Designing a minibinder against a YwqK family antitoxin

The surface that the binder covers is a face of beta strands, rich in tyrosines and arginines and edged by loops. It belongs to a YwqK family antitoxin from an unclassified Hymenobacter, and the sequence used may be a single domain of that protein.

Target sequence: MLIGLAVIVAACTATPPTGRFDRLGQRQGRHRAYYDDARTQLLTRGRYRHGQPVGRWRYYALAGELQRQERYRRHGFSDVTYYYPSGQVARRGRARVIDEPSGAHFFWLGEWQHFSPAGTLDSVQRYELGKHLSTRYLTDKRKLPER

The starting binder is a helical protein of 94 residues: MSAKEKLKKLMDKIAKMGSPVIIAAAELFNNDEPPDGENSFFEKMRRGKVTAKEAIKGLKLMAKAIKEEFNSKEAKEVLKEIEELIKELEKELQ

Structure prediction before any mutation:
């Protein structure tokens, strides 16, 4: 009986990155990131091609609801949508990532639409290279609840 | 060097890793309002215009994204810097 005593040791290994790399060592194919080491709570998912994010990327709140989505276009442009926990669109617009010697910069550009939780377009903001230029309100503020 | 100066340098290192996905992960923290006329929480962190509590949350999200995207020695060094800075910032909250 003493010889039969077994010590159960759980394998404790560092969690390796998910996904794959191409022959140049760049990210390739499906990608996922998680809030937890056990990989049960998804943070983000999407796809790489030759080290570049492509297509649709999804970002989740800790509770699991979709919070942000990007659709990557050419030349670093993307269409970006944020959601309320209900799944209703909260805001959307365009962005661009530009690689500079100082590092990557992510800019909002053009018009960004902001919606109420009920789905009403409340305002449009304008951006140039990430700088907020203006806001135009589209709702009658006299009818909104007092804040 | 102060925690705020360490944060600025660390954000610059992360930006040089060149992954918009890591930057986008930080945006989940502050998706309701742009801070101080800036449209991204990452840039607010880069300028040190965040509380210690906000910085800790942003750093934790970026670390999760970095762990899944990179497996280089450089990335492991950045992750260690993140962990150390989080500990320093947590002491400030006590």
């Amino acid at each position: 009986m003493l010889i039969g005593l077994a010590v159960i040791v759980a394998a404790c290994t560092a969690t390796p990155p998910t996904g794959r790399f191409d022959r140049l060592g760049q990210r390739q194919g499906r990608h996922r990131a998680y809030y937890d080491d056990a990989r049960t709570q998804l943070l983000t998912r999407g796809r790489y091609r030759h080290g570049q994010p492509v297509g649709r990327w999804r970002y989740y709140a800790l509770a699991g609801e979709l919070q942000r989505q990007e659709r990557y276009r050419r030349h670093g442009f993307s269409d970006v949508t944020y959601y309320y926990p209900s799944g209703q669109v909260a805001r959307r617009g365009r962005a661009r990532v530009i690689d500079e010697p100082s590092g990557a910069h992510f800019f909002w550009l053009g018009e960004w639409q902001h919606f109420s939780p009920a789905g009403t377009l409340d305002s449009v903001q304008r951006y140039e290279l990430g700088k907020h230029l203006s806001t135009r309100y589209l709702t009658d503020k006299r009818k909104l609840p007092e804040r | 060097m102060s925690a705020k100066e360490k944060l600025k340098k660390l954000m610059d290192k992360i930006a040089k890793m060149g992954s918009p996905v890591i930057i986008a992960a930080a945006e989940l923290f502050n998706n309701d309002e742009p801070p101080d006329g800036e449209n991204s929480f990452f840039e607010k962190m880069r300028r040190g215009k965040v509380t210690a509590k906000e910085a800790i949350k942003g750093l934790k999200l970026m670390a999760k994204a970095i762990k899944e995207e990179f497996n280089s020695k450089e990335a492991k060094e950045v992750l260690k810097e993140i962990e150390e800075l989080i500990k320093e910032l947590e002491k400030e909250l006590q």

All structures and binding changes here are computed predictions, not laboratory observations. Each mutant is built from the best design so far, called the parent, and compared with it. Substitutions are always in the binder.

Mutant 1. Asparagine 31 changes to glutamine and glutamate 69 to tyrosine. Asn31, in a loop, rests on the target's Tyr82 and hydrogen-bonds through its backbone to Arg91, while Glu69, in helix 4, lies against the target's Arg27 and hydrogen-bonds to Tyr48. The pair is predicted to weaken binding greatly. The model cannot place this binder reliably, and either substitution could be responsible.

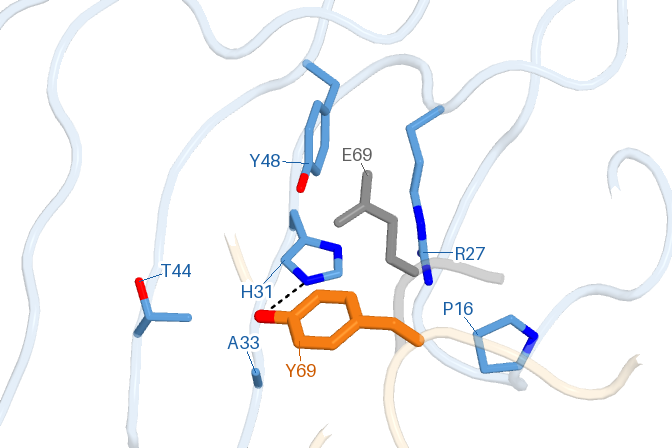
Glutamate 69 to tyrosine near target Arg27 and Tyr48, with the old side chain gray, the new one orange and target residues blue. These views use one predicted model apiece and draw its polar contacts as dashes; the discussion ignores those that don't recur across predictions.

Mutant 2. Aspartate 32, a loop residue whose backbone hydrogen-bonds to the target's Arg91, changes to tyrosine. The predicted effect is negative, and no dependable binding mode emerges. Side chains influence backbone shape, so a bulky ring may disturb this loop.

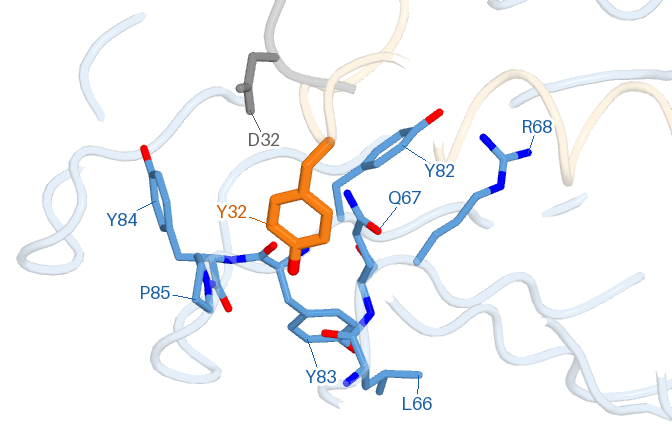
Aspartate 32 to tyrosine, overlaid on the parent's pose near target Gln67, Tyr82 and Tyr84.

Mutant 3. This mutant combines valine 21 to lysine, in helix 2, with asparagine 71 to serine, in a loop. Neither original residue touches the target consistently. The modelled interface deteriorates sharply, leaving the binder's position uncertain. Lysine may bring a charge too close to the target's aromatic rings, but its effect cannot be separated from the serine's.

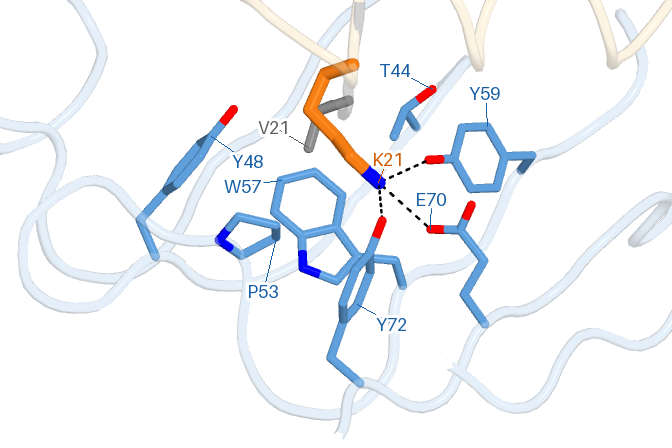
Valine 21 to lysine near target Tyr48, Trp57 and Tyr59.

Mutant 4. Valine 21, still without a stable partner, now changes to aspartate on its own. This is predicted to be deleterious, and again the binder finds no convincing placement. A plausible cause is the cost of stripping water from a charged group as it approaches the target.

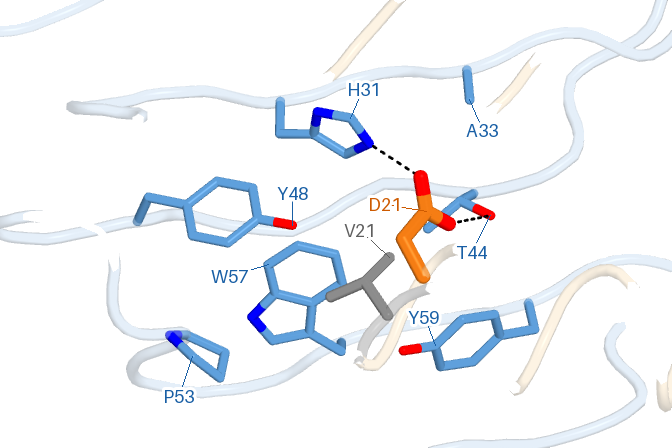
Valine 21 to aspartate near target Pro53, Trp57 and Tyr59.

Mutant 5. Leucine 28 in helix 2, which sits against the target's Leu43, changes to glutamate. The predicted effect is strongly negative. No trustworthy complex results, probably because a carboxylate is a poor replacement in a hydrophobic contact.

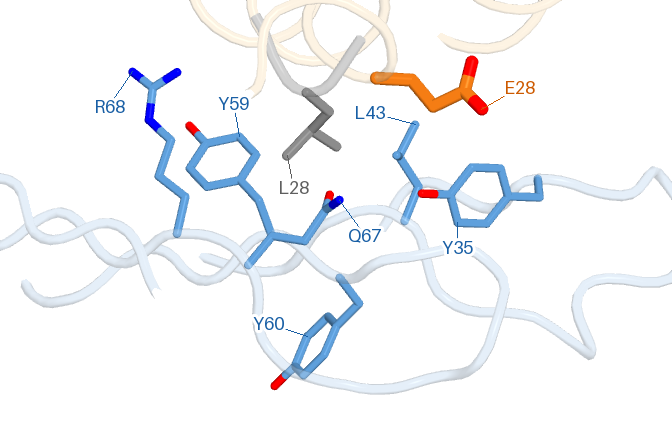
Leucine 28 to glutamate near target Leu43, Tyr59 and Gln67.

Mutant 6. Alanine 65 in helix 4 has no persistent target contact and changes to phenylalanine. The substitution is predicted to weaken binding. The ring reaches the target's Ala33 and Leu43, but the binder moves and its Asp32 loses the backbone bond to Arg91. The rigid ring may fit only by displacing the binder.

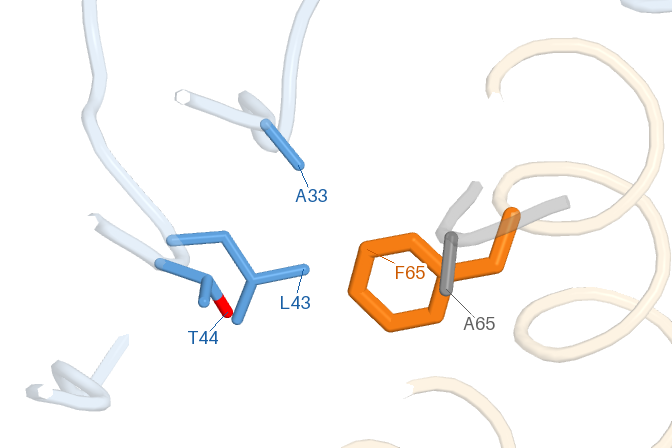
Alanine 65 to phenylalanine beside target Ala33, Leu43 and Thr44.

Mutant 7. Lysine 64 in helix 4 changes to asparagine. The lysine leans on the target's Tyr35 and hydrogen-bonds to its backbone. The modelled interface improves greatly, and this mutant becomes the parent. Asn64 keeps both interactions while the binder resettles: its Ala24 meets the target's Arg68, and its Pro34 meets Ala90 and Arg91, although Asp32 gives up its bond to Arg91. A shorter, neutral side chain may hold Tyr35 while allowing a closer fit elsewhere.

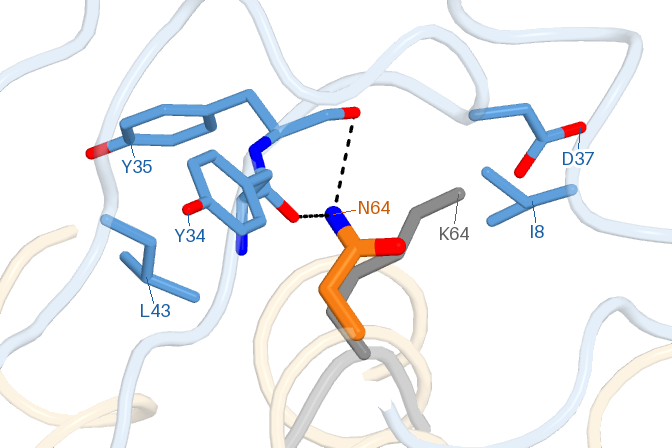
Lysine 64 to asparagine beside target Tyr34, Tyr35 and Asp37.

Mutant 8. Phenylalanine 70, a loop residue that only grazes the target's Pro17, changes to tyrosine. The added hydroxyl is predicted to be highly deleterious. Tyr70 lies against the target's Arg27 and binder Ser19 bonds to Tyr48, but the binder shifts, separating its Ala24, Pro34 and Glu38 from the target's Arg68, Ala90 and His132. These distant losses seem to outweigh the gains.

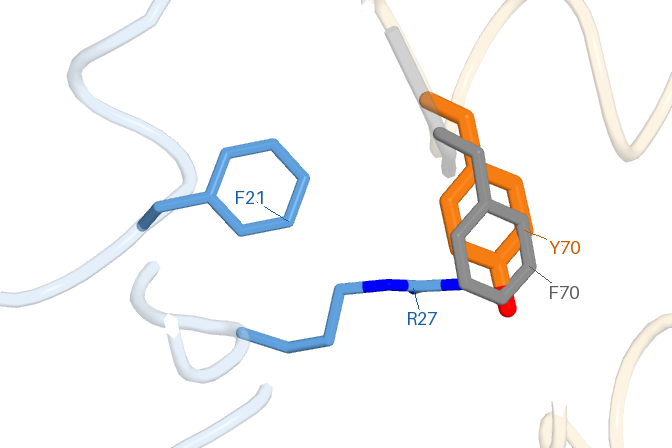
Phenylalanine 70 to tyrosine near target Phe21 and Arg27.

Mutant 9. Alanine 24 changes to asparagine, together with phenylalanine 70 to tyrosine. Ala24, in helix 2, nestles against the target's Tyr59 and Arg68, while Phe70 just brushes Pro17. Predicted binding weakens greatly. Asn24 hydrogen-bonds to the target's Tyr59, Glu70 and Tyr72, but Tyr70 has no lasting partner, and the binder's shift costs loop contacts with the target's Tyr82, Ala90 and His132. Since Tyr70 is damaging alone, Asn24 need not be at fault.

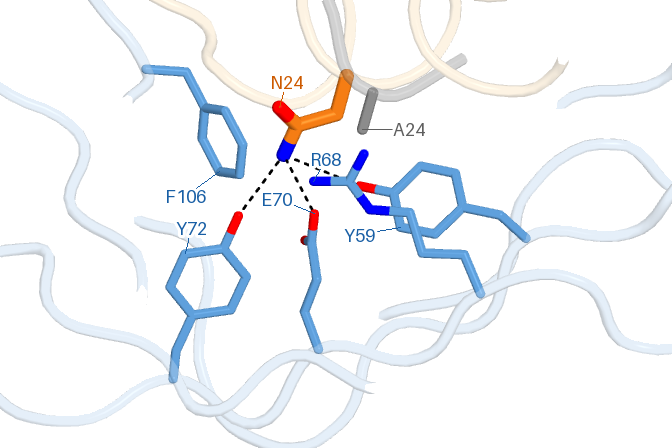
Alanine 24 to asparagine among target Tyr59, Glu70 and Tyr72.

Mutant 10. Valine 21 changes to glutamine and alanine 24 to asparagine. In this parent, Val21 contacts the target's Trp57 and Tyr59, and Ala24 contacts Tyr59 and Arg68. The predicted effect is large and negative. Gln21 hydrogen-bonds to Tyr59 and Tyr72 and Asn24 keeps the alanine's partners, while binder Leu28 and Lys60 lose the target's Gln67 and Ile8. The new bonds may not repay the cost of burying polar groups side by side.

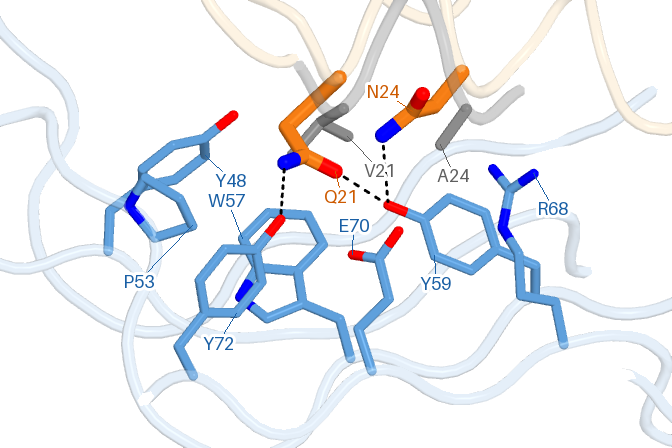
Valine 21 to glutamine and alanine 24 to asparagine near target Trp57, Tyr59, Arg68 and Tyr72.

Mutant 11. Valine 21 to glutamine is paired with glutamate 38 to aspartate. Val21 rests on the target's Trp57 and Tyr59; Glu38, in a loop, touches the target's His132 and bonds to its backbone. The modelled interface deteriorates severely. Gln21 lies against Tyr48 and Trp57 without hydrogen-bonding, Asp38 has no regular partner, and binder Ala24, Pro34 and Glu69 lose contacts. An unsatisfied amide and the shorter acid could both contribute.

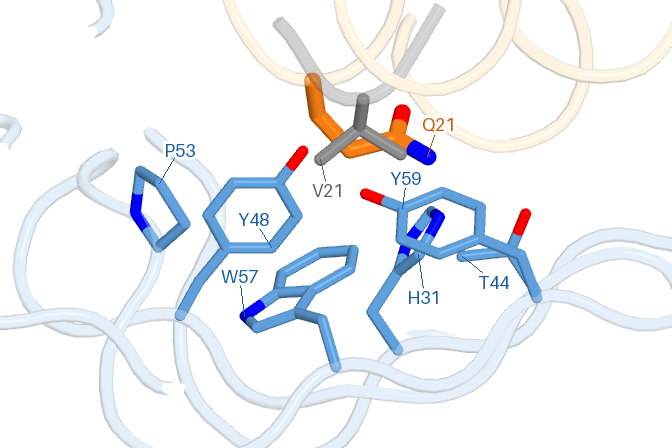
Valine 21 to glutamine near target Tyr48, Trp57 and Tyr59.

Mutant 12. Glutamate 38 to aspartate now accompanies alanine 65 to glutamine. Glu38 holds the target's His132, whereas Ala65 only skims its Ala33 and Leu43. The combination is predicted to strengthen binding, and both substitutions pass to the new parent. Asp38 just reaches the target's Gly130, and Gln65 hydrogen-bonds to Thr44. Binder Ala15, Ile23 and Arg46 gain contacts with the target's Gly103, Phe106 and Ser102, while Lys60 and Glu68 lose theirs with Ile8 and Thr18. Flexible, polar glutamine plausibly suits position 65 better than a ring, though neither substitution is tested alone.

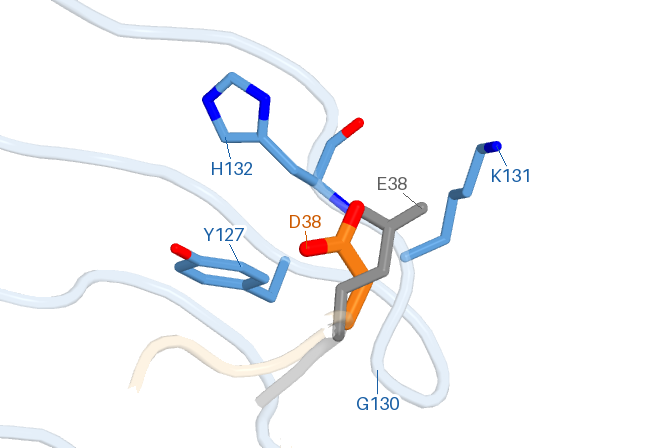
Glutamate 38 to aspartate near target Gly130 and His132.

Mutant 13. Valine 21 changes to glutamate and asparagine 64 to glutamine. Val21 sits against the target's Pro53, Trp57 and Tyr59, and Asn64 touches Tyr35 and bonds to its backbone. The pair is predicted to be strongly deleterious, with no well-defined complex. The result fits the earlier trouble with charge at position 21, but lengthening residue 64 may also matter.

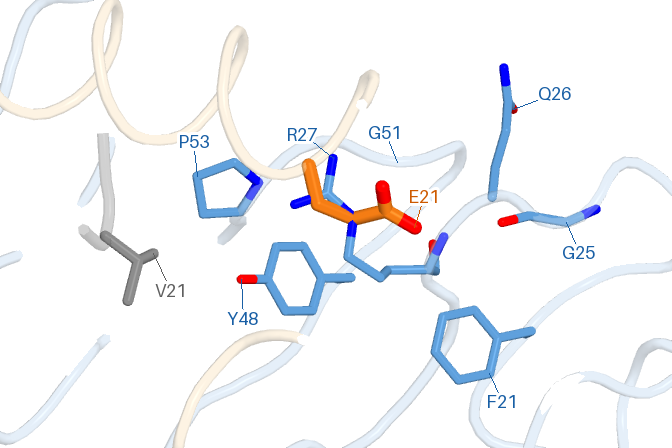
Valine 21 to glutamate, overlaid on the parent's pose near target Arg27, Tyr48 and Pro53.

Mutant 14. Valine 21 changes to glutamine and alanine 25 to valine, both in helix 2. Val21 contacts the target's Pro53, Trp57 and Tyr59, while Ala25 scarcely reaches Thr44 and Tyr59. The predicted effect is positive, and the pair is carried forward. Gln21 hydrogen-bonds to Tyr48 and Tyr72 and stays against Pro53 and Trp57, and Val25 fills space beside Leu43 and Tyr59. Binder Gly37 gains a backbone bond to the target's Tyr127, while Pro20 leaves Tyr72. Gln21 appears in mutants 10 and 11 too, so its value probably depends on context; Val25 may supply the hydrophobic contact with Tyr59 that Val21 used to provide.

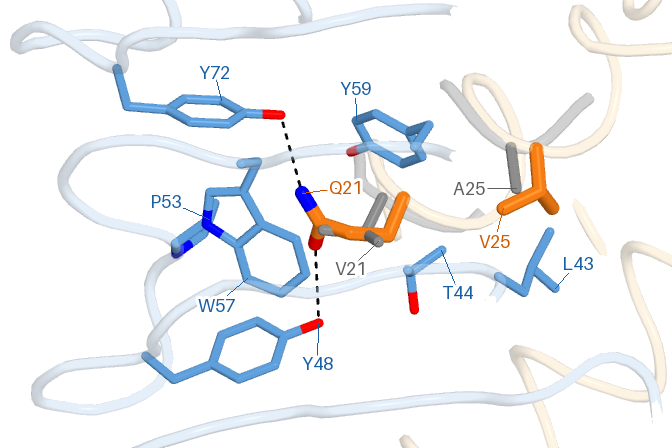
Valine 21 to glutamine and alanine 25 to valine among target Leu43, Tyr48, Trp57, Tyr59 and Tyr72.

Mutant 15. Isoleucine 23 changes to glutamine and alanine 24 to asparagine. Ile23, in helix 2, lies on the target's Ala104 and Phe106, and Ala24 on Tyr59 and Arg68. This is predicted to be roughly neutral, so the parent stays. Gln23 bonds to the Ala104 backbone and Asn24 to the target's Tyr59, Arg68 and Glu70, while binder Arg46 loses its bond to Ser102. The new hydrogen bonds may do little more than replace those with water.

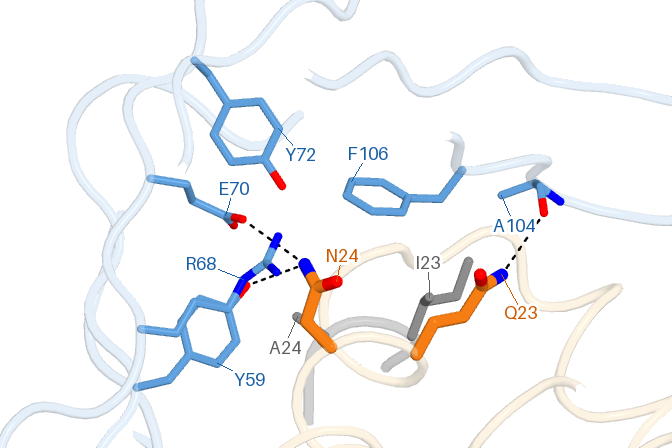
Isoleucine 23 to glutamine and alanine 24 to asparagine near target Tyr59, Arg68, Glu70, Ala104 and Phe106.

Mutant 16. Isoleucine 23 to glutamine is tried alone, at the same contact with the target's Ala104 and Phe106. Predicted binding is essentially unchanged, and the parent is kept. Gln23 touches those residues only lightly. Elsewhere, the binder's loop trades the target's Tyr127 and His132 for Gln67, Phe107 and Trp108, which may compensate. Comparison with mutant 15 suggests that Asn24 is also about neutral in this background.

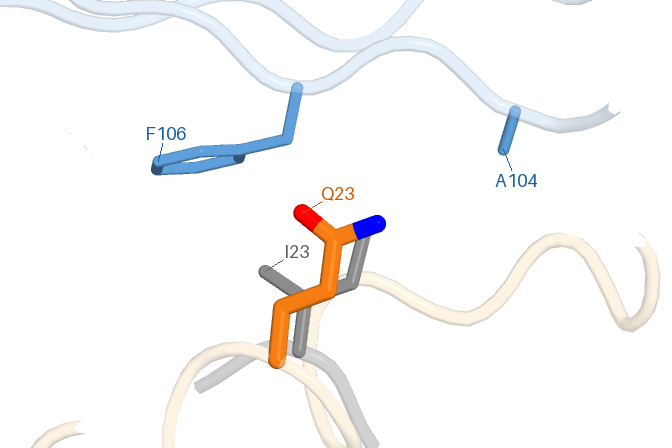
Isoleucine 23 to glutamine beside target Ala104 and Phe106.

Mutant 17. Leucine 28 changes to glutamate and phenylalanine 29 to leucine. Leu28 now rests on the target's Tyr59 and Gln67, and Phe29, in the following loop, grazes Gln67. The modelled interface deteriorates. Glu28 makes only glancing contacts, Leu29 makes no consistent ones, and binder Ala24 and Pro34 lose the target's Arg68, Tyr84 and Ala90. Mutant 5 points to the glutamate as a likely cause, although Leu29 may contribute.

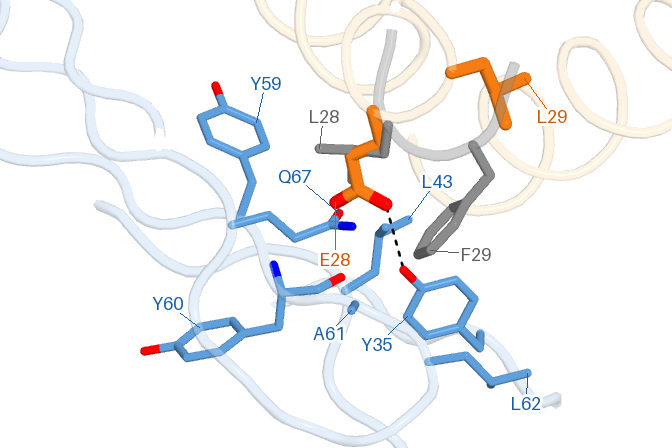
Leucine 28 to glutamate and phenylalanine 29 to leucine near target Tyr59, Tyr60 and Gln67.

The best design overall is mutant 14, which has a confidently modelled interface and is predicted to bind far better than the starting design. It carries valine 21 to glutamine, alanine 25 to valine, glutamate 38 to aspartate, lysine 64 to asparagine and alanine 65 to glutamine.

Final sequence: MSAKEKLKKLMDKIAKMGSPQIIAVAELFNNDEPPDGDNSFFEKMRRGKVTAKEAIKGLKLMANQIKEEFNSKEAKEVLKEIEELIKELEKELQ

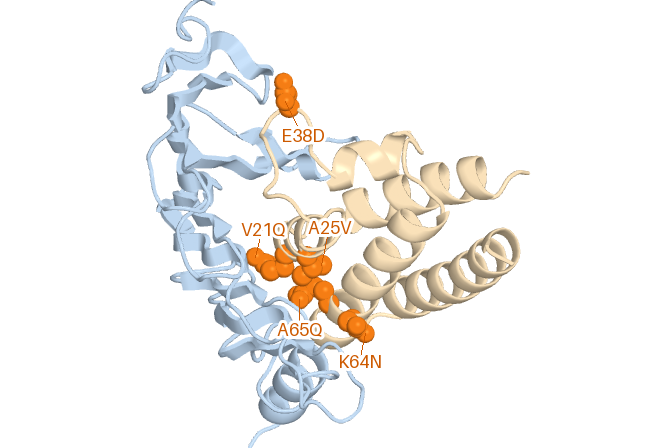
The final complex, with the target pale blue, the binder pale orange and side chains that differ from the start as orange spheres.

The predictions favor a binder whose helix 2 lays nonpolar side chains around the target's Tyr59, with Val25 also reaching Leu43 and Leu28 reaching Gln67. At position 21 they favor an uncharged residue, with glutamine succeeding only in the company of Val25 and Gln65. Positions 23 and 24 tolerate amides in the final background without predicted gain.

Along helix 4, the favored side chains are a short amide at 64 for the target's Tyr35 backbone and a longer one at 65 for His31 and Thr44. The charged residues there have matching partners: binder Lys67 pairs with the target's Asp37, Glu68 pairs with Arg20 and Arg39, and Glu69 hydrogen-bonds to Tyr48. In the loop, binder Pro34 and Pro35 cover the target's Tyr82, Tyr84, Ala90 and Arg91, while Gly37 and Asp38 reach Tyr127 and His132.

The predictions argue against charge at binder positions 21 and 28, tyrosine at 32 or 70, and phenylalanine at 65. They also disfavor new local contacts that come at the expense of the wider fit, particularly that of binder Ala24 and Pro34 against the target's strands.